# Interface mutations in a minibinder against a Pseudomonas carrier domain-containing protein

The target was a carrier domain-containing protein from Pseudomonas.

Target sequence: MSYLDPGGCDYFIEQQVMVLLAEHFSVSRRKIRFESRMLEDLGIDEADLAELVGRFNAAFGIELSVAEAVRWRTVADMCRCVGNARGARGERRNLLL

Starting minibinder: SMTLDEKLQRAIDLTRRFDAAPDPEGPEADRLEKQLLETAKEIFAEATNEAFADFNRRYFAAIGQ

All structures and outcomes were computed by comparing predicted complexes, and none was measured.

## Helix contacts and the loop after helix 1

The first variant combined F18Y, E33M and F55I and gave a large predicted gain over the starting design. On binder helix 1, Tyr18 kept the packing of Phe18 against target Arg29 and added a hydrogen bond to its backbone. On helix 2, Glu33 had touched only target Val19, whereas Met33 also reached Ala22 and Glu23, plausibly a better match for a partly nonpolar patch beside an acid. On helix 3, Ile55 largely gave up the contact of Phe55 with target Phe12. No mutation could be credited alone, and all three were carried forward as the template for further variants.

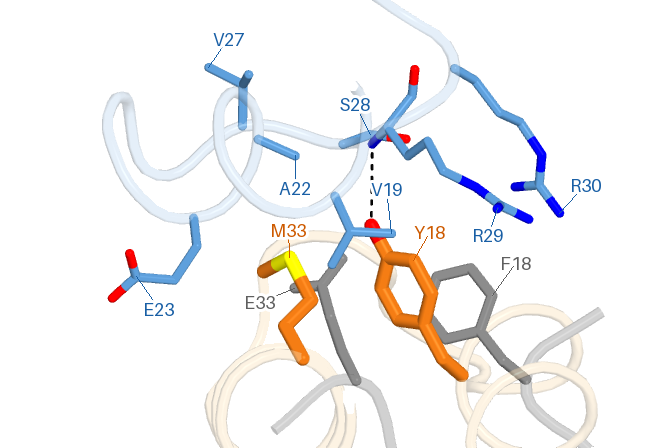
E33M and F18Y with target Val19, Ala22, Glu23 and Arg29, showing old side chains in gray, new ones in orange and target residues in blue. In every panel, a dashed line is a polar contact in that particular model; the text counts only contacts that most of the models share.

P24K, in the loop after binder helix 1, caused a large predicted loss relative to the template. Pro24 had rested against target Ser28, but the lysine variant could not be placed reliably. Proline may have held the loop in shape, and a positive charge may have been unwelcome near target Arg30.

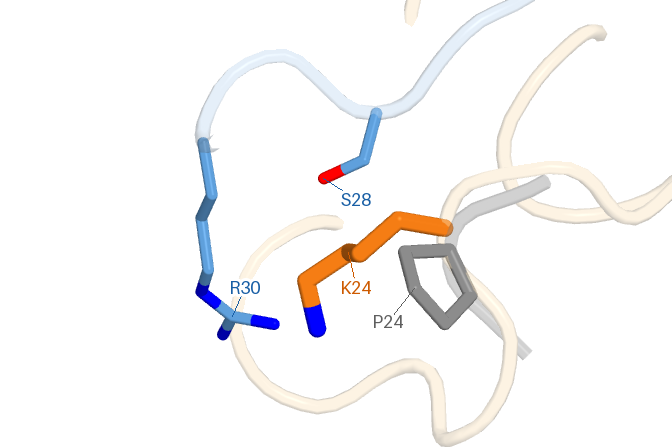
P24K overlaid on the template pose, with target Ser28 and Arg30.

A large predicted loss followed Y18W on helix 1. Tryptophan still packed against target Arg29 and also reached Val19 and Ala22, but the hydrogen bond to the Arg29 backbone disappeared. The binder shifted, and its Glu25 lost both a contact with target Val27 and a hydrogen bond to the Ser28 backbone. The larger ring apparently found extra surface at the expense of well-placed polar contacts.

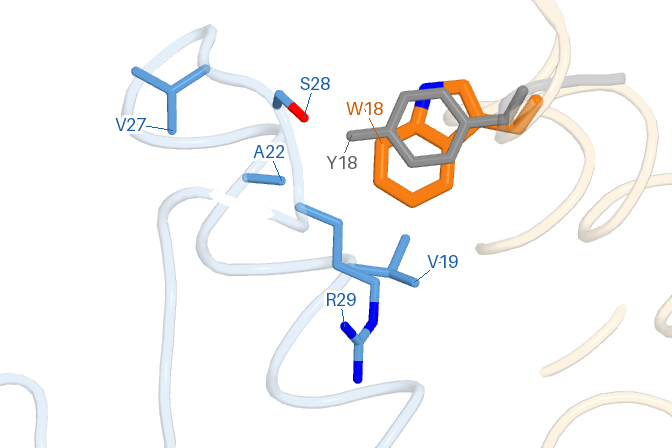
Y18W beside target Val19, Ala22 and Arg29.

Y59M, on helix 3, produced a predicted loss. Binder Tyr59 had lain against target Tyr11, Phe12 and Gln15, while methionine kept only the two aromatic partners. Elsewhere, new hydrogen bonds formed to target Arg86 and Arg89, but binder Asn56 stopped packing against target Tyr11. A flat ring probably covered this site better than a flexible chain.

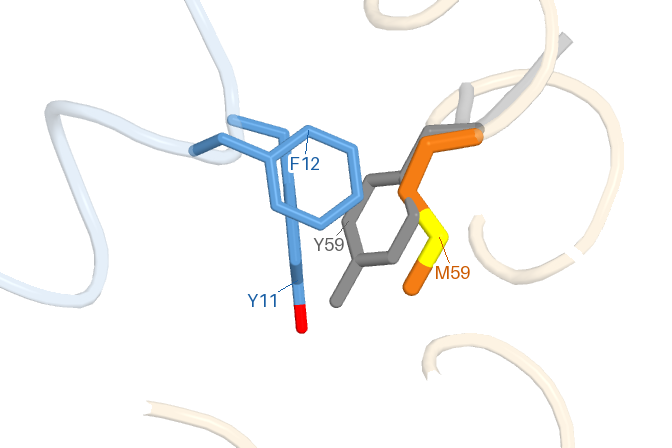
Y59M with target Tyr11 and Phe12, the template overlaid on the new pose.

Together, E25K in the loop and L36P and I43V on helix 2 led to a large predicted loss. Binder Glu25 had contacted target Val27, Ser28 and Lys31, while Leu36 and Ile43 had packed against target Val19 and Phe12, respectively. No dependable arrangement emerged for the variant. Charge reversal, a helix-breaking proline and a shortened side chain could each have contributed.

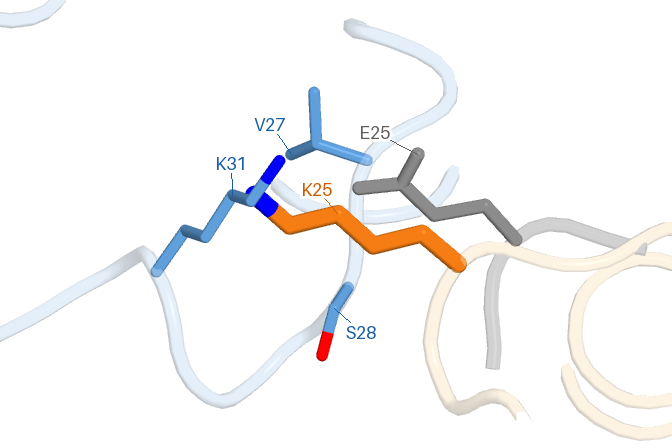
E25K from the triple variant, overlaid on the template pose near target Val27, Ser28 and Lys31.

E25K alone also gave a large predicted loss. Glutamate had formed a salt bridge with target Lys31 and a hydrogen bond to the Ser28 backbone, and with lysine the binder's position became uncertain. Repulsion from target Lys31 was a likely cause. This mutation sufficed to account for the preceding result, leaving the separate effects of L36P and I43V unknown.

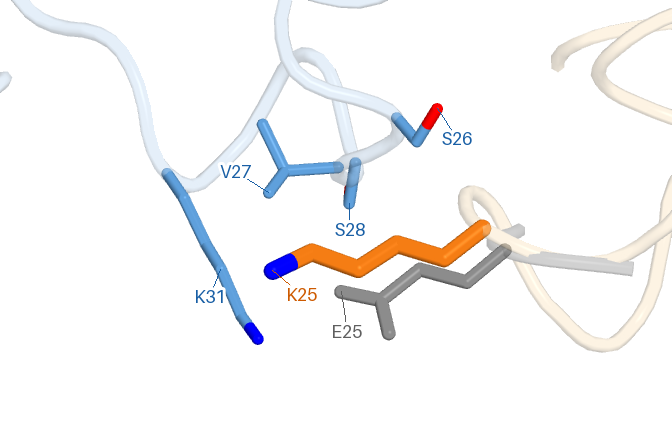
E25K alone, overlaid on the template pose near target Ser26, Val27, Ser28 and Lys31.

## Helix 2 and the approach to helix 3

The variant carrying M33K, K41T and N56T showed a large predicted loss and had no trustworthy modelled pose. In the template, Met33 had covered the patch around target Val19, and Lys41 had only grazed target Ala58 and Ala59. Binder Asn56 had hydrogen-bonded to the backbone of target Tyr11 and Phe12, an arrangement that the shorter, branched threonine might not reproduce. The three effects could not be separated.

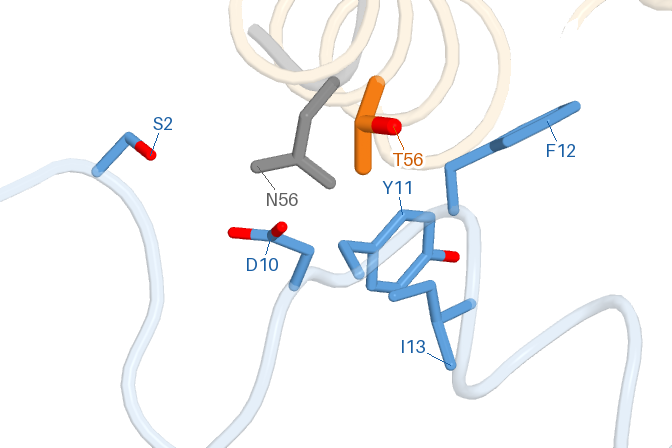
N56T overlaid on the template pose, with target Asp10, Tyr11, Phe12 and Ile13.

For M33N on helix 2, the predicted loss was large. Methionine had spanned target Val19, Ala22 and Glu23, whereas the asparagine variant could not be positioned with confidence. A short polar amide probably lacked the reach and nonpolar surface for this patch, and asparagine is also less favorable in a helix.

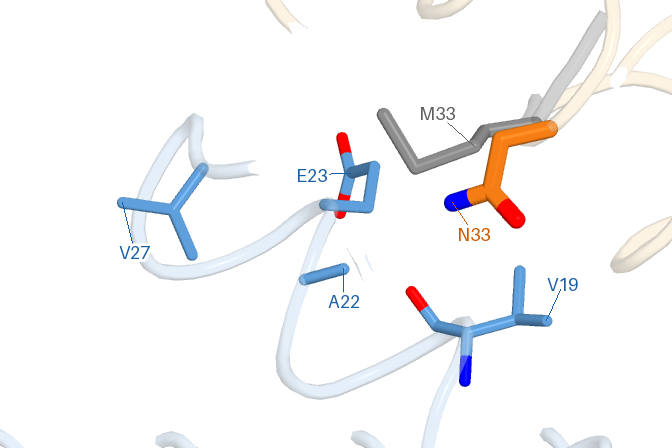
M33N overlaid on the template pose, with target Val19, Ala22 and Glu23.

A47E, in the loop between helices 2 and 3, resulted in a large predicted loss. The backbone of Ala47 had hydrogen-bonded to target Arg86. Glutamate did not pair with that arginine; the binder moved, leaving Glu47 in marginal contact with target Arg29 and separating binder Glu25 from target Ser28. The contacts did not reveal why it moved.

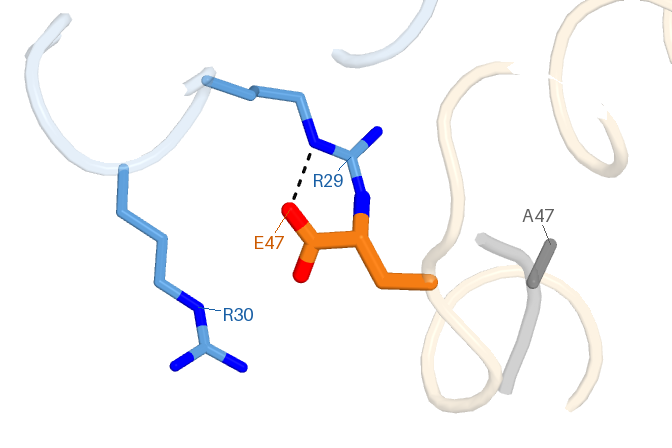
A47E with target Arg29 and Arg30, the template overlaid on the new pose.

On helix 2, L36F brought a large predicted loss. Leucine had touched only target Val19, while phenylalanine also met Phe12, Gln15 and Gln16. However, binder Glu25 lost its hold on target Ser28, and binder Lys34 no longer packed against target Glu23. The ring may have acted as a wedge, adding local contacts while loosening others.

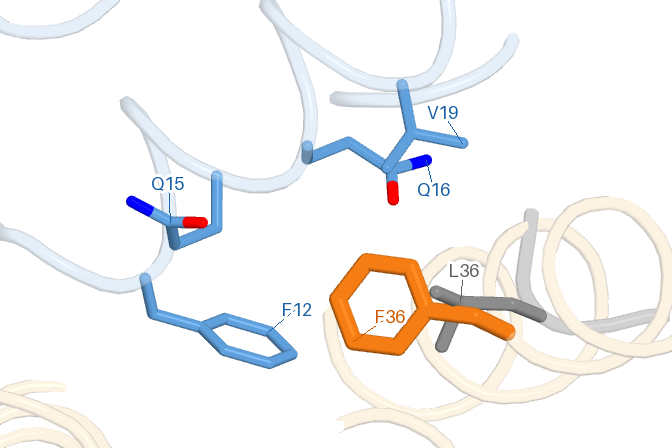
L36F among target Phe12, Gln15, Gln16 and Val19.

With L36Y, the outcome was again a large predicted loss. The template's contact between Leu36 and target Val19 gave way to a complex too uncertain to interpret. Both aromatic substitutions suggested that this position had room for leucine but accommodated a ring poorly.

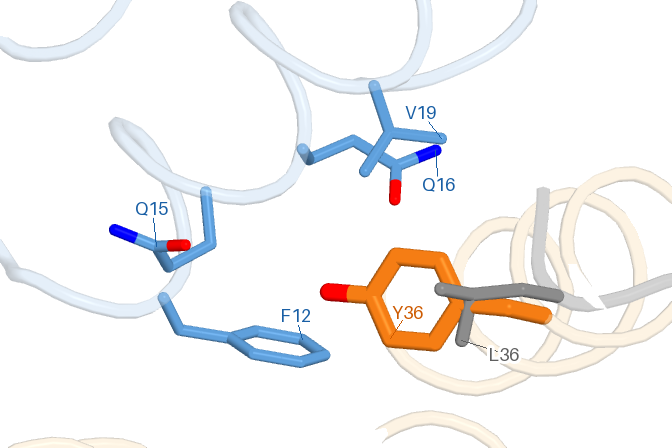
L36Y among target Phe12, Gln15, Gln16 and Val19.

K41A, farther along helix 2, yielded a predicted gain. Lysine had only brushed target Ala58 and Ala59, whereas alanine sat against Ala59, and the backbone of binder Phe44 acquired a hydrogen bond to target Arg89. A small, helix-favoring side chain probably fitted this nonpolar spot better than a long charged one. This variant became the template.

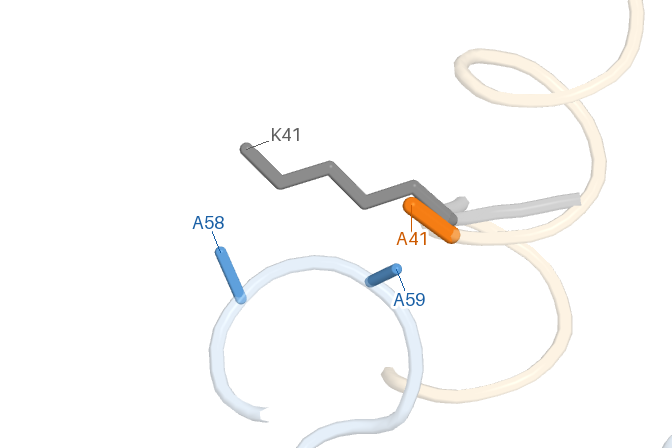
K41A opposite target Ala58 and Ala59.

## Charged edges and aromatic contacts

The loop mutation E25I gave a predicted loss against the updated template. Isoleucine retained the contact with target Val27 but lost those with Ser28 and the salt bridge to Lys31. The bridge between binder Lys34 and target Glu23 also disappeared. Taken with E25K, this implied that the carboxylate mattered and that nonpolar packing could not replace it.

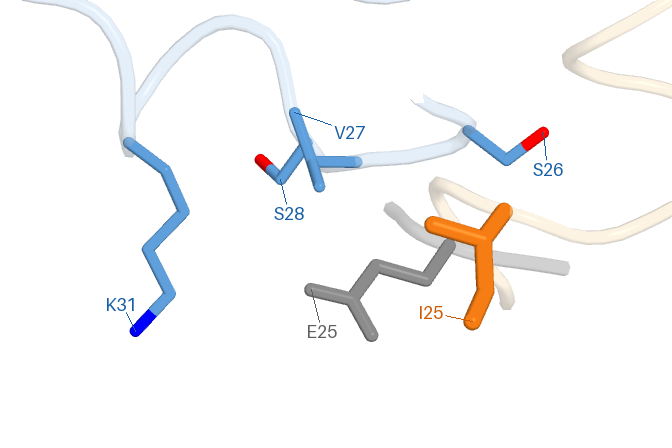
E25I beside target Ser26, Val27, Ser28 and Lys31.

Combining A45I, A47Y and F60Y incurred a large predicted loss. At the end of helix 2, position 45 went from slight contact with target Arg89 to a backbone hydrogen bond, while loop residue Tyr47, like alanine, only skimmed target Arg86 and Arg89. On helix 3, Tyr60 kept the contact of Phe60 with target Tyr11 but lost Tyr3. That may have mattered, but hydrogen bonds were also gained elsewhere, and the contacts did not clearly explain the outcome.

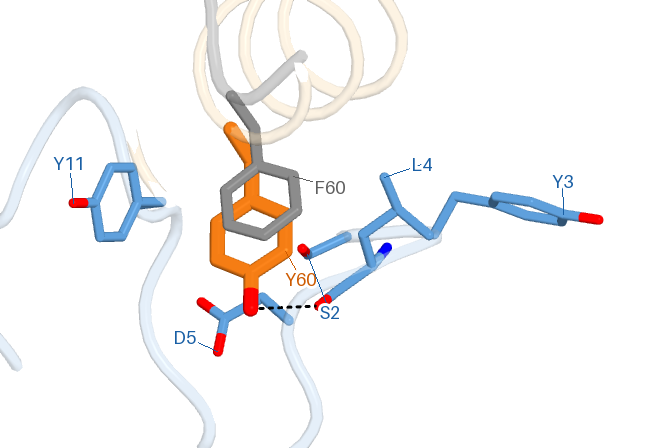
F60Y with target Tyr3, Leu4, Asp5 and Tyr11.

D30Q, K34R and Y59F together left the prediction essentially unchanged. On helix 2, Gln30 removed a negative charge close to target Glu23, and Arg34 preserved the salt bridge that lysine had made with it. On helix 3, Phe59 matched the contacts of tyrosine with target Tyr11, Phe12 and Gln15. The ring at position 59 thus seemed more important than its hydroxyl, although opposing effects could have cancelled. The template was retained.

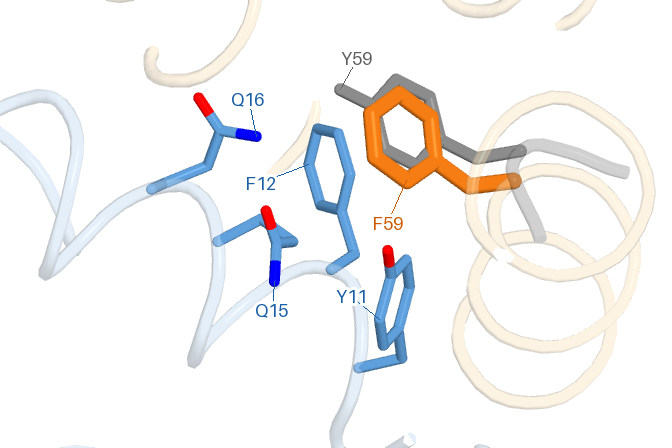
Y59F against target Tyr11, Phe12, Gln15 and Gln16.

L37Y, F44W and I63Y jointly caused a large predicted loss, with no credible placement of the binder. On helix 2, Leu37 had packed against target Val19, Leu20 and Glu23, and Phe44 had nestled among target Phe12, Ile13, Gln16, Phe60 and Arg86. Binder Ile63 had scarcely reached target Tyr11. Crowding at position 37 or 44 was plausible, but neither mutation was tested alone.

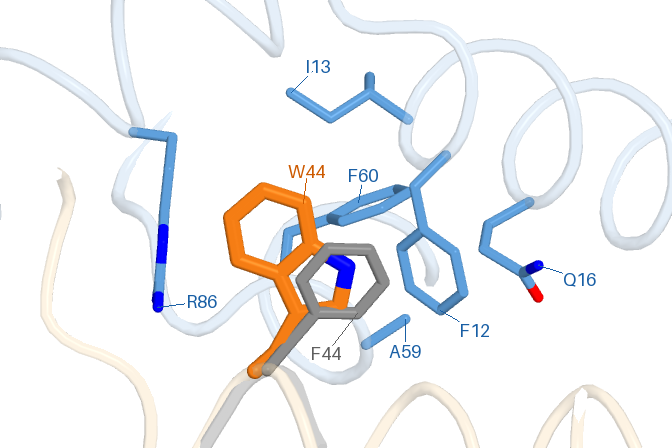
F44W among target Phe12, Ile13, Gln16, Phe60 and Arg86.

## The interface as a whole

The best design carried F18Y, E33M, K41A and F55I, and showed a large predicted gain over the start.

Final minibinder: SMTLDEKLQRAIDLTRRYDAAPDPEGPEADRLMKQLLETAAEIFAEATNEAFADINRRYFAAIGQ

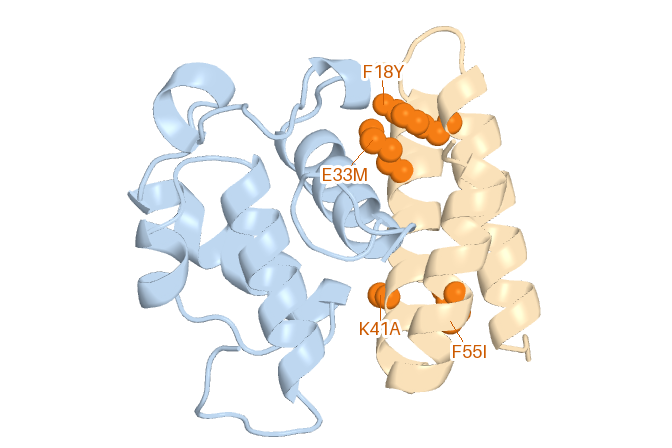
The final complex, with the target in pale blue, the binder in pale orange and side chains that differ from the start as orange spheres.

The predictions favored a binder with a closely fitted nonpolar face on helix 2. Its Met33, Leu36 and Leu37 surrounded target Val19, its Ala40, Ile43 and Phe44 met target Phe12, and a small Ala41 faced target Ala59. On helix 3, aromatic rings at positions 52, 59 and 60 covered the region around target Tyr11 and Phe12, with binder Asn56 bonding to their backbone. Of these helix 3 positions, only 59 was varied alone.

At the polar edge, the predictions preferred binder Tyr18 for the backbone of target Arg29, proline at loop position 24, and an acidic Glu25 for target Ser28 and Lys31. Either lysine or arginine at binder position 34 paired with target Glu23. The predictions disfavored lysine at binder positions 24 and 25, tryptophan at 18, a short polar side chain at 33, aromatic rings at 36 and glutamate at 47. Overall, they favored side chains that fitted the available space and preserved the loop's polar contacts over larger ones that simply touched more of the target.